Target, a Bacteroidota protein containing a type I restriction enzyme HsdR N-terminal domain: MQTNDSFRIRIIDGKKKIFDPIRKAYVAFTPEEMVRQAYLKYLINELHIPEIAISVEKKVVYNSLTKRYDIVVAKPDGSVLLAVECKAESIEINENTLHQLAMYNRELQAKYLVLYNGKEQVVLKQNKLDYLRIEELPSYKEMIASV

Starting minibinder, 94 residues: MAKKKDEEYDYIIDPVLKEILKEVDEFFKEYGIIMDSPAWQKRVKRKARNDLLYNLPDPPDGELTEEALEKLEKELSKELKKRNKKYKKLKKKK

Structure prediction before any mutation:
């Protein structure tokens, strides 16, 4: 968690819930949800991505297949610029998970792919037909300028 | 008891509409993006619905909520059409 903002957490019907600012709702408090909410804060507060461009738990359909992404950010034309997969902090990021991220998302044609586990991230940038690893995402303005 | 209308949710609709249209205008100003594709239309409408539902009284009146959602979508569609037309003209002049 890289932001200084606190999460909005409440007990609702005896269950711990965390606020999602994109969906405007309290959702189940789980390790994976905490990771997702931490990355959302980073996207909004550090990268200055407008909330209107962000979707959470977005289902995307390819040739009758359906895939769900933890976070999706829109390109200028409304298609997918960035797709983010979040894992609980106990899950290790390694070369096998990087390869699967790239392969799983080839048909999406997103310019950027991210895998985040709460401690570290892997960022892939599209380069022609492949993905190249880069150190971090650029700002939203920079991301859309290369299209 | 007021008939009309101590029970309308217009006071919730108007700020929600104003704020989302401000975001649309700022998006065009900053990035030159016109929100006229089906994907953008869905995003804007979904955000507006979520913002409205979040600001409803607890508990909300079900009939007033449905009326507010319909009114919000109708007004939002109208304002988006105006902006899309306006912004397309502005881009052509450049």
């Amino acid at each position: 968690m890289q932001t200084n903002d606190s999460f909005r957490i409440r007990i609702i019907d005896g269950k711990k819930k965390i606020f999602d600012p994109i969906r405007k709702a309290y959702v189940a408090f789980t390790p994976e949800e905490m990771v997702r909410q931490a990355y959302l804060k980073y996207l909004i507060n550090e990268l200055h991505i407008p909330e209107i461009a962000i979707s959470v738990e977005k289902k995307v359909v390819y040739n009758s297949l359906t895939k769900r992404y933890d976070i999706v950010v829109a390109k200028p034309d409304g298609s997918v610029l960035l797709a983010v997969e979040c894992k609980a902090e106990s899950i290790e990021i390694n070369e096998n998970t990087l390869h699967q991220l790239a392969m799983y998302n080839r048909e999406l044609q997103a310019k950027y792919l991210v895998l985040y586990n709460g401690k570290e991230q892997v960022v892939l940038k599209q380069n022609k037909l492949d993905y190249l690893r880069i150190e971090e995402l650029p700002s939203y303005k920079e991301m859309i300028a290369s299209v | 008891m007021a008939k009309k209308k101590d029970e309308e949710y217009d006071y919730i609709i108007d700020p929600v509409l104003k704020e989302i249209l401000k975001e649309v205008d700022e998006f065009f100003k900053e990035y030159g993006i016109i929100m006229d594709s089906p994907a953008w239309q869905k995003r804007v409408k979904r955000k507006a619905r979520n913002d409205l539902l979040y600001n409803l009284p607890d508990p909300p009146d079900g009939e007033l909520t449905e009326e507010a959602l319909e009114k919000l979508e109708k007004e939002l569609s109208k304002e988006l059409k105006k902006r899309n037309k306006k912004y397309k003209k502005l881009k052509k002049k450049k």

The site centred on the target's Ile52, with a largely nonpolar surface around Pro50, Pro76 and Tyr140 on one side and a basic stretch around Arg8, Arg23 and Lys24 on the other. The binder covered it with two helices and the loop between them. All structures and binding effects here are computed estimates that would need checking in the lab. Each round edited the best design so far, which I'll call the template.

Round 1 tried N50Y, and the variant was predicted to bind less avidly than the template. The binder's Asn50, on helix 2, lay against the target's Arg23 and Lys24, as did the tyrosine. The binder's Lys47 also ended up near Lys24, so the larger side chain may have brought like charges together without adding a contact.

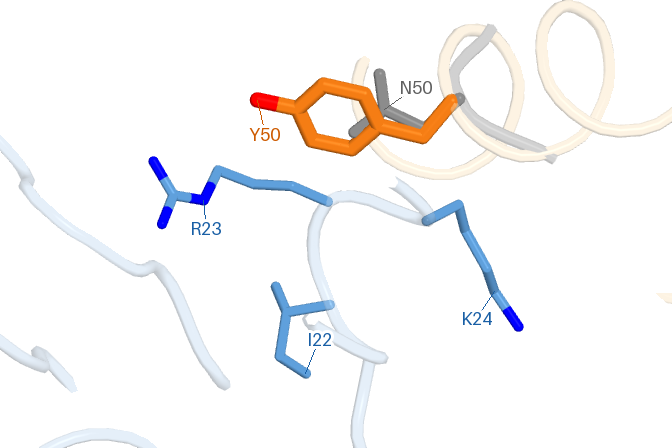
N50Y beside the target's Ile22, Arg23 and Lys24, with the old side chain gray, the new one orange and target residues blue. Dashes in these pictures mark polar contacts in a single prediction; some don't hold up in repeat predictions, and the text doesn't count them.

In round 2, F27H/M35F was predicted to impair binding. Phe27, on binder helix 1, had covered the target's Pro50, Ile52 and Tyr140, whereas the smaller, more polar histidine reached only Pro50. In the binder's loop, Phe35 touched Ile52 as methionine had, but Ala39 and Trp40 lost the target's Gly78. Poorer nonpolar coverage could explain the result, though either edit might be responsible.

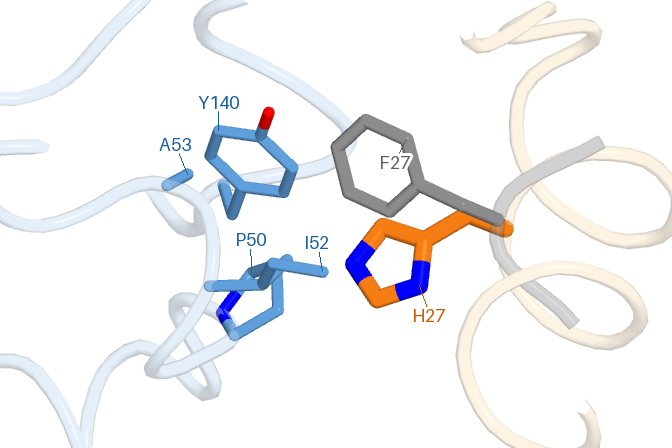
F27H with the target's Pro50, Ile52, Ala53 and Tyr140.

When introduced in round 3, R43P greatly weakened predicted binding. From helix 2, the binder's Arg43 had hydrogen-bonded to the target's Ser55 and Ala53 backbone while resting against Ala74. Proline only grazed the target's Ile52. It cannot donate those bonds, and it tends to distort a helix as well.

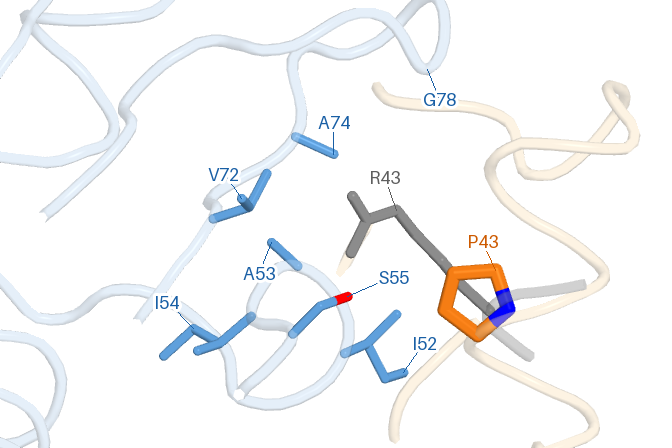
R43P with the target's Ile52 to Ser55, Val72, Ala74 and Gly78.

The R43Y variant of round 4 was expected to bind far less avidly than the template. It could not be placed reliably on the target, so its contacts are unknown. Tyrosine is easier on a helix than proline, which suggests that the shared problem was losing arginine's reach and multiple hydrogen-bond donors.

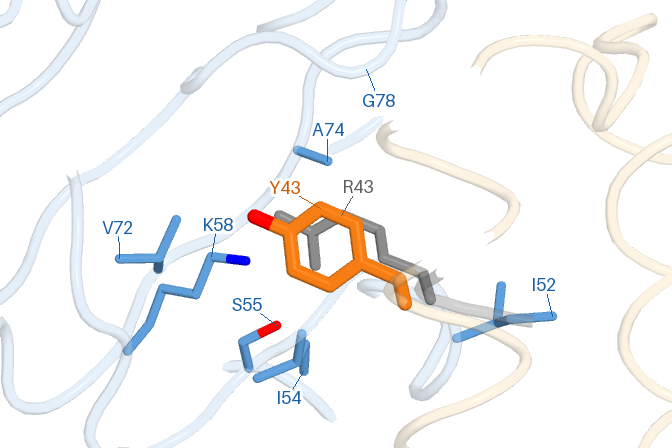
R43Y with the target's Ile52, Ser55, Lys58 and Ala74.

Round 5 brought Y54L, which was predicted to impair binding severely. Further along helix 2, the binder's Tyr54 had hydrogen-bonded to the target's Arg8 and leaned on Phe19 and Lys24. The leucine variant gave no trustworthy complex. Leucine keeps some hydrophobic character but lacks the flat ring and hydroxyl that presumably suited this mixed patch.

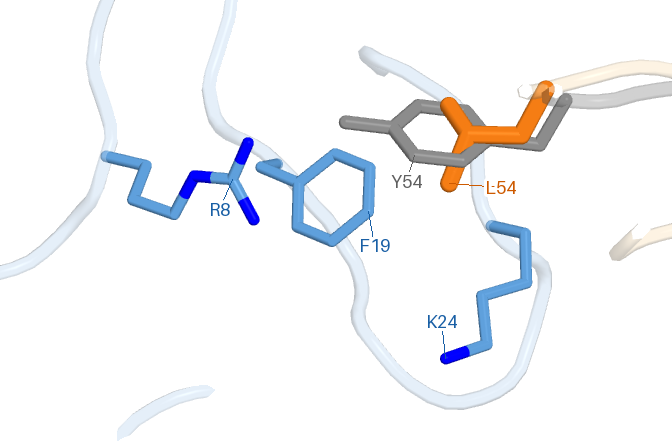
Y54L with the target's Arg8, Phe19 and Lys24.

Introduced in round 6, K47E sharply reduced predicted binding. The binder's Lys47, on helix 2, had formed a salt bridge with the target's Glu51 and lain against Ile52. The variant's position on the target was uncertain, but trading that bridge for an acid facing another acid is a plausible cause.

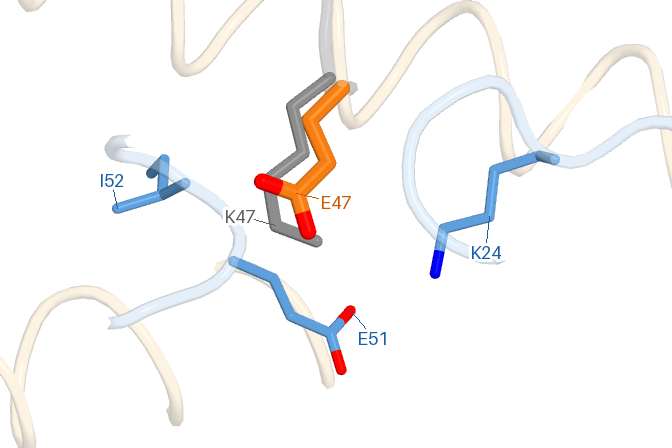
K47E with the target's Lys24, Glu51 and Ile52.

In round 7, the Y54R variant was predicted to bind much less avidly than the template, and no dependable arrangement emerged. Arginine would put a positive charge near the target's Arg8 and Lys24. Since neutral leucine also fared badly, I'd infer that the binder needed tyrosine's ring, its hydroxyl or both.

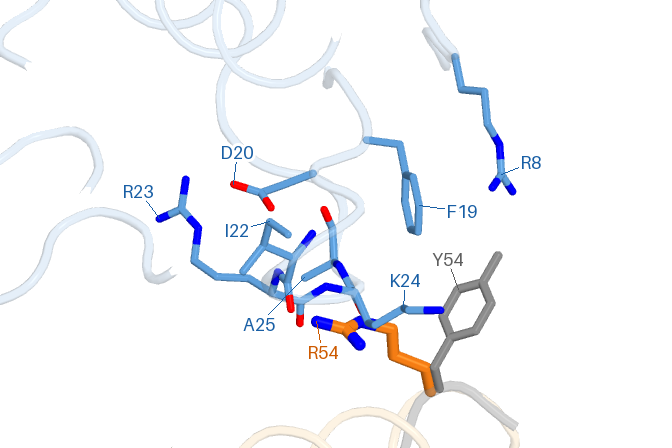
Y54R laid onto the earlier design's pose, with the target's Arg8, Phe19 and Ile22 to Ala25.

Round 8's N50D was predicted to impair binding. An acid beside the target's Arg23 and Lys24 sounds attractive, but aspartate only brushed Lys24, where asparagine had rested against both. A new hydrogen bond from the binder's Tyr31 to the target's His48 backbone apparently did not compensate.

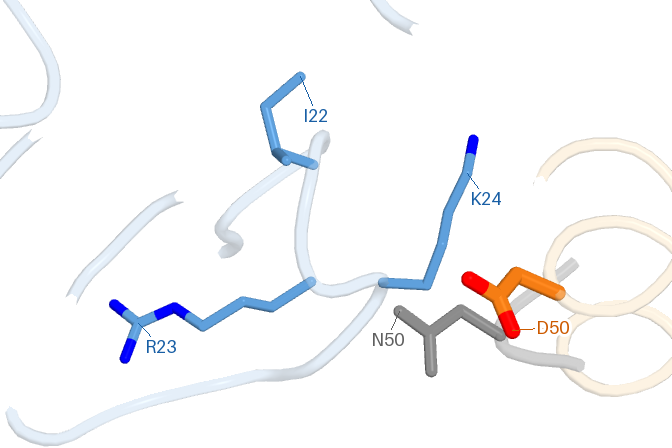
N50D with the target's Ile22, Arg23 and Lys24.

Introduced together in round 9, E30L/K47D greatly weakened predicted binding and left the complex poorly defined. The pair removed two salt bridges, from Glu30 on binder helix 1 to the target's Lys141 and from the binder's Lys47 to the target's Glu51. Round 6 made an acid at 47 the obvious suspect, but E30L was never tested alone.

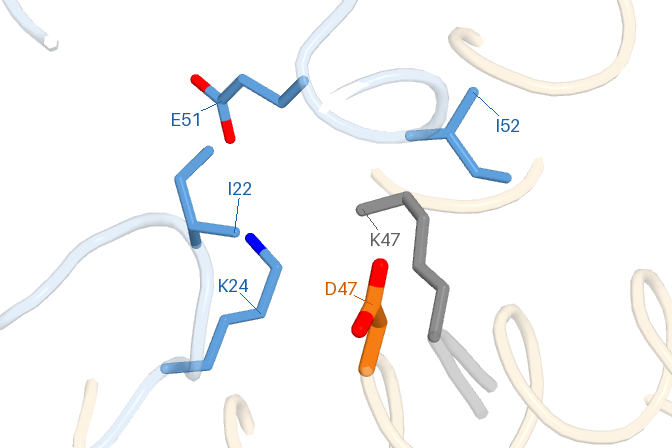
K47D with the target's Ile22, Lys24, Glu51 and Ile52.

The F27H/I33V variant of round 10 was expected to bind less avidly than the template. This time the binder's His27 touched the target's Pro50 and Tyr140 and hydrogen-bonded to the latter, but it still missed Ile52. Val33 in the loop kept isoleucine's contact with the target's Pro76, and the binder's Lys47 drew near the target's Lys24. Both His27 variants fell short, hinting that phenylalanine fitted better, although neither isolated the edit.

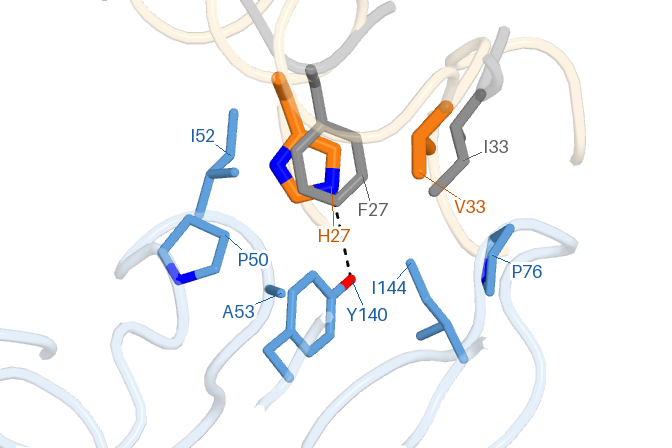
F27H/I33V with the target's Pro50, Ile52, Pro76 and Tyr140.

In round 11, K47H/L52F was predicted to improve binding greatly, and it became the template. The binder's His47 gave up lysine's salt bridge but stayed against the target's Ile52 and hydrogen-bonded to the backbone of Glu51, Ile52 and Ile54. Binder position 52, also on helix 2, made no lasting contact as either leucine or phenylalanine.

Elsewhere, the binder's Ile20 reached the target's Ile52, while Arg43 and Asn50 gained hydrogen bonds to the backbone of the target's Gly78 and Ile22, respectively. A compact ring bonding to backbone may have seated the helix better than a flexible lysine, but the gain belonged to the pair of edits.

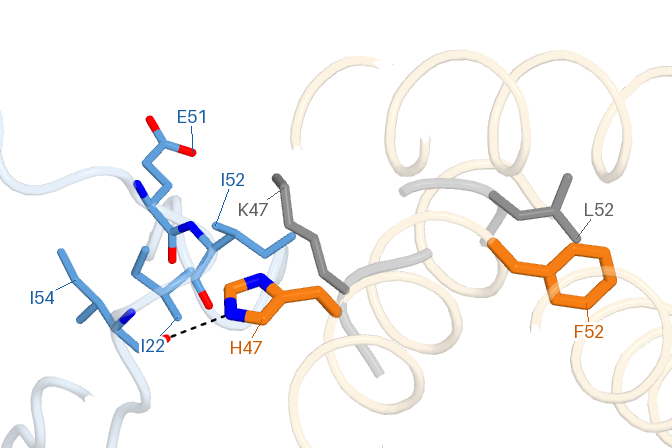
K47H/L52F with the target's Ile22, Glu51, Ile52 and Ile54.

When introduced into this new template in round 12, D51Y badly impaired predicted binding. The binder's Asp51, on helix 2, had sat against the target's Lys24, and the tyrosine variant could not be positioned with any certainty. A small acid may have suited the spot in both size and charge, though no salt bridge was seen.

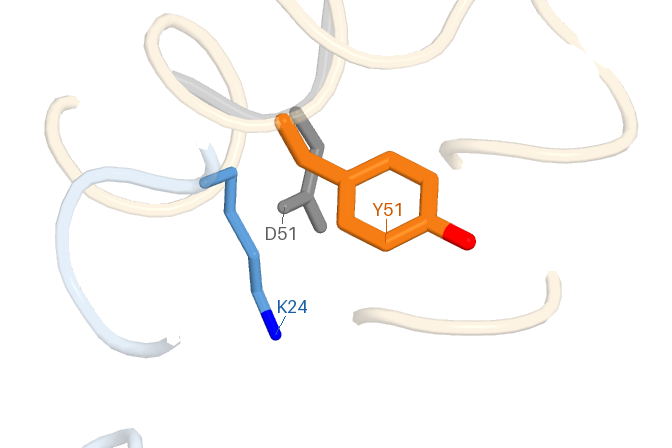
D51Y with the target's Lys24.

Round 13 tried E23Q/H47K, a variant predicted to bind far less avidly than the template. Position 23 on binder helix 1 only skimmed the target's Ile52 either way. Lys47 regained its salt bridge to the target's Glu51 but lost histidine's backbone bonds. The binder's Ile20 left Ile52, Arg43 lost its bond to Gly78, and Trp40 shifted its contacts. Since the binder still carried Phe52, this pointed toward His47 as the source of the earlier gain, with E23Q as a remaining doubt.

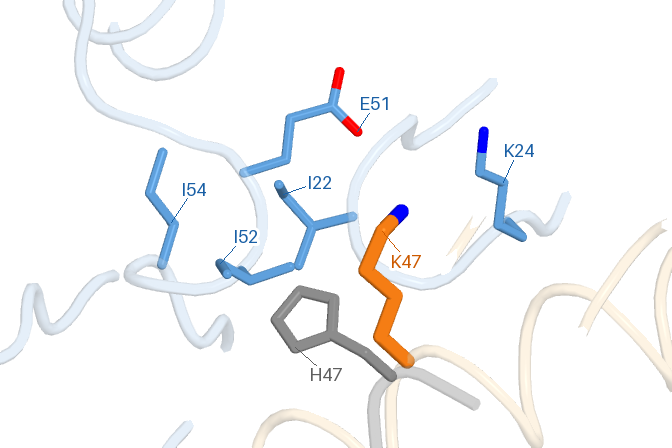
H47K with the target's Ile22, Lys24, Glu51, Ile52 and Ile54.

In round 14, D51M was predicted to impair binding heavily. Methionine made only glancing contact with the target's Lys24. The binder's Ile20, Arg43 and His47 also lost links to the target's Ile52, Gly78 and Glu51, respectively. As with tyrosine, a larger, uncharged side chain seemed to unsettle the interface.

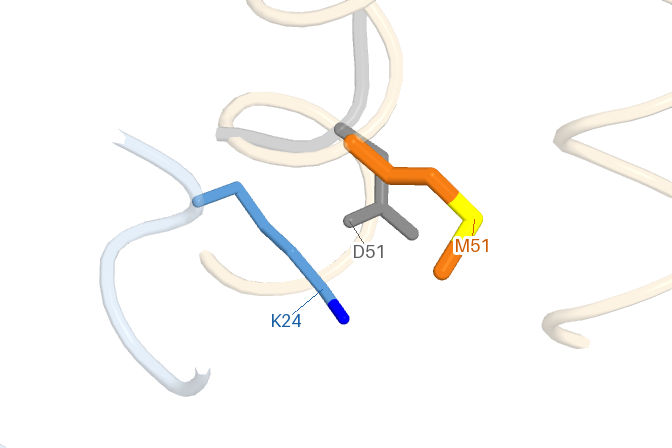
D51M with the target's Lys24.

Introduced in round 15, R46K had essentially no effect on predicted binding, and the template stayed. Arg46 on binder helix 2 had hydrogen-bonded to the target's Val56 backbone, while lysine found no regular partner. The binder's Arg43 also lost its hold on the target's Ala53. The contacts don't explain why these losses cost so little.

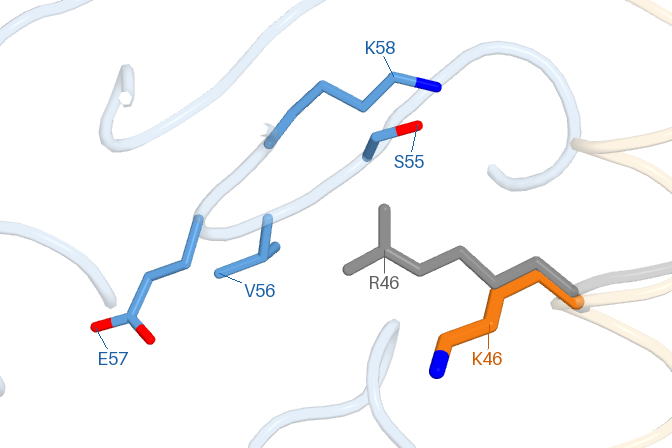
R46K with the target's Ser55, Val56, Glu57 and Lys58.

The M35L variant of round 16 was expected to bind more avidly than the template, and replaced it. Met35 in the binder's loop had touched the target's Ile52, but leucine made no persistent contact. Instead, the binder's Phe27 gained contacts with Ile52 and Pro76, and Ile34 formed a backbone-to-backbone hydrogen bond with Pro76. The binder's Tyr31, Ile33 and Trp40 lost the target's Pro50, Pro76 and Ala74, respectively. The benefit was probably indirect, with the shorter side chain letting its neighbours settle differently.

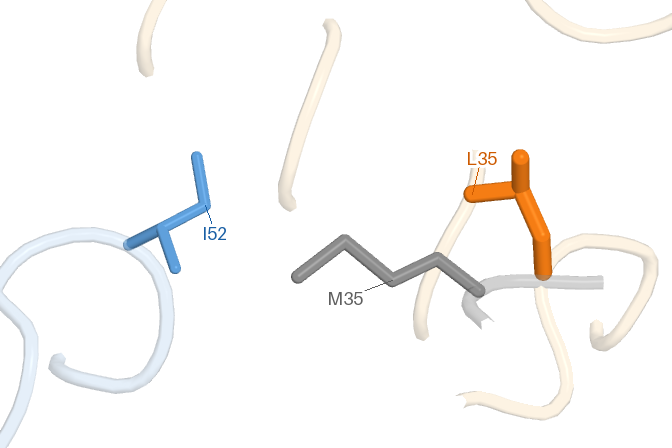
M35L with the target's Ile52.

In round 17, D51Y/K94Q was predicted to impair binding severely. Tyr51 rested more fully against the target's Lys24 than aspartate did in this template, but the binder's Tyr54 lost its bond to Arg8, and Ile20 lost Ile52. Position 94, at the binder's C-terminus, stayed out of the interface. D51Y had done similar damage alone, making it the likelier cause.

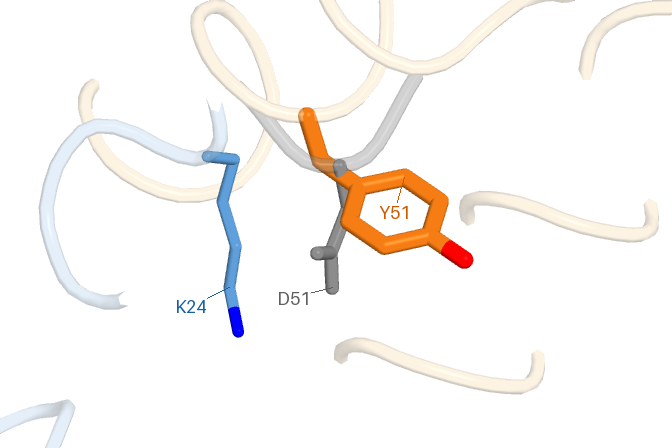
D51Y with the target's Lys24.

When introduced in round 18, N50L weakened predicted binding. Leucine kept the contacts with the target's Arg23 and Lys24 but could not make asparagine's hydrogen bond to the Ile22 backbone. With tyrosine and aspartate also falling short, a small neutral amide seemed the best fit at this binder position.

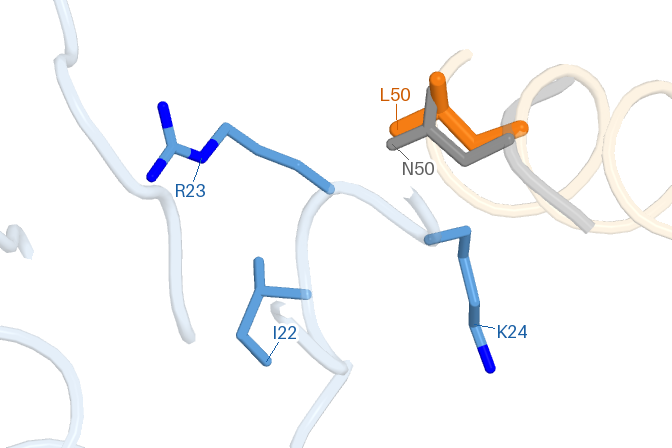
N50L with the target's Ile22, Arg23 and Lys24.

The best design overall came from round 16 and carried M35L/K47H/L52F. It had a confidently modelled interface and was predicted to bind far better than the start.

Its sequence was: MAKKKDEEYDYIIDPVLKEILKEVDEFFKEYGIILDSPAWQKRVKRHARNDFLYNLPDPPDGELTEEALEKLEKELSKELKKRNKKYKKLKKKK

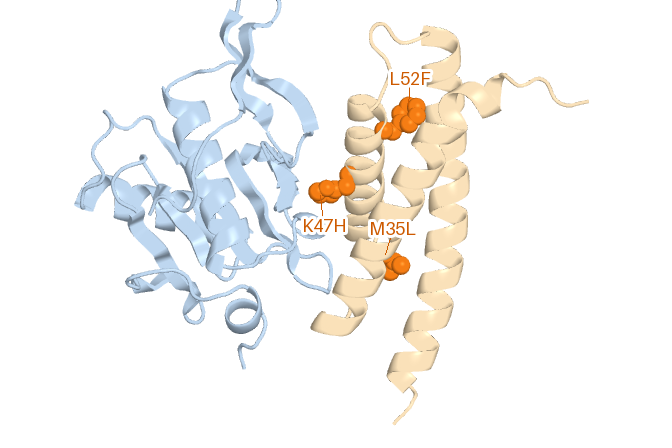
The whole final complex, with the target pale blue, the binder pale orange and side chains that differ from the start as orange spheres.

For this target, the predictions favored nonpolar cover around Ile52, flanked by well-placed hydrogen bonds. The binder's Ile20, Phe27 and Trp40 covered Ile52, and Tyr31 lay against the target's Tyr140, Lys141 and Ile144, though none of the four was edited alone. In the loop, leucine was preferred to methionine at 35, with the backbone of Ile34 bonding to the target's Pro76.

Along binder helix 2, they favored a long hydrogen-bond donor, Arg43, for the target's Ala53 and Ser55, and a compact polar ring, His47, for the backbone around Ile52. Toward the basic stretch, they favored the small amide of Asn50 beside Ile22 to Lys24, the small acid of Asp51 near Lys24, and the ring and hydroxyl of Tyr54 for Phe19 and Arg8. Binder position 46 tolerated lysine, and Phe52's own contribution stayed unresolved. The predictions argued most strongly against acids at 47, larger uncharged residues at 51 and replacing Arg43 or Tyr54, and more moderately against changing Asn50 or putting histidine at 27.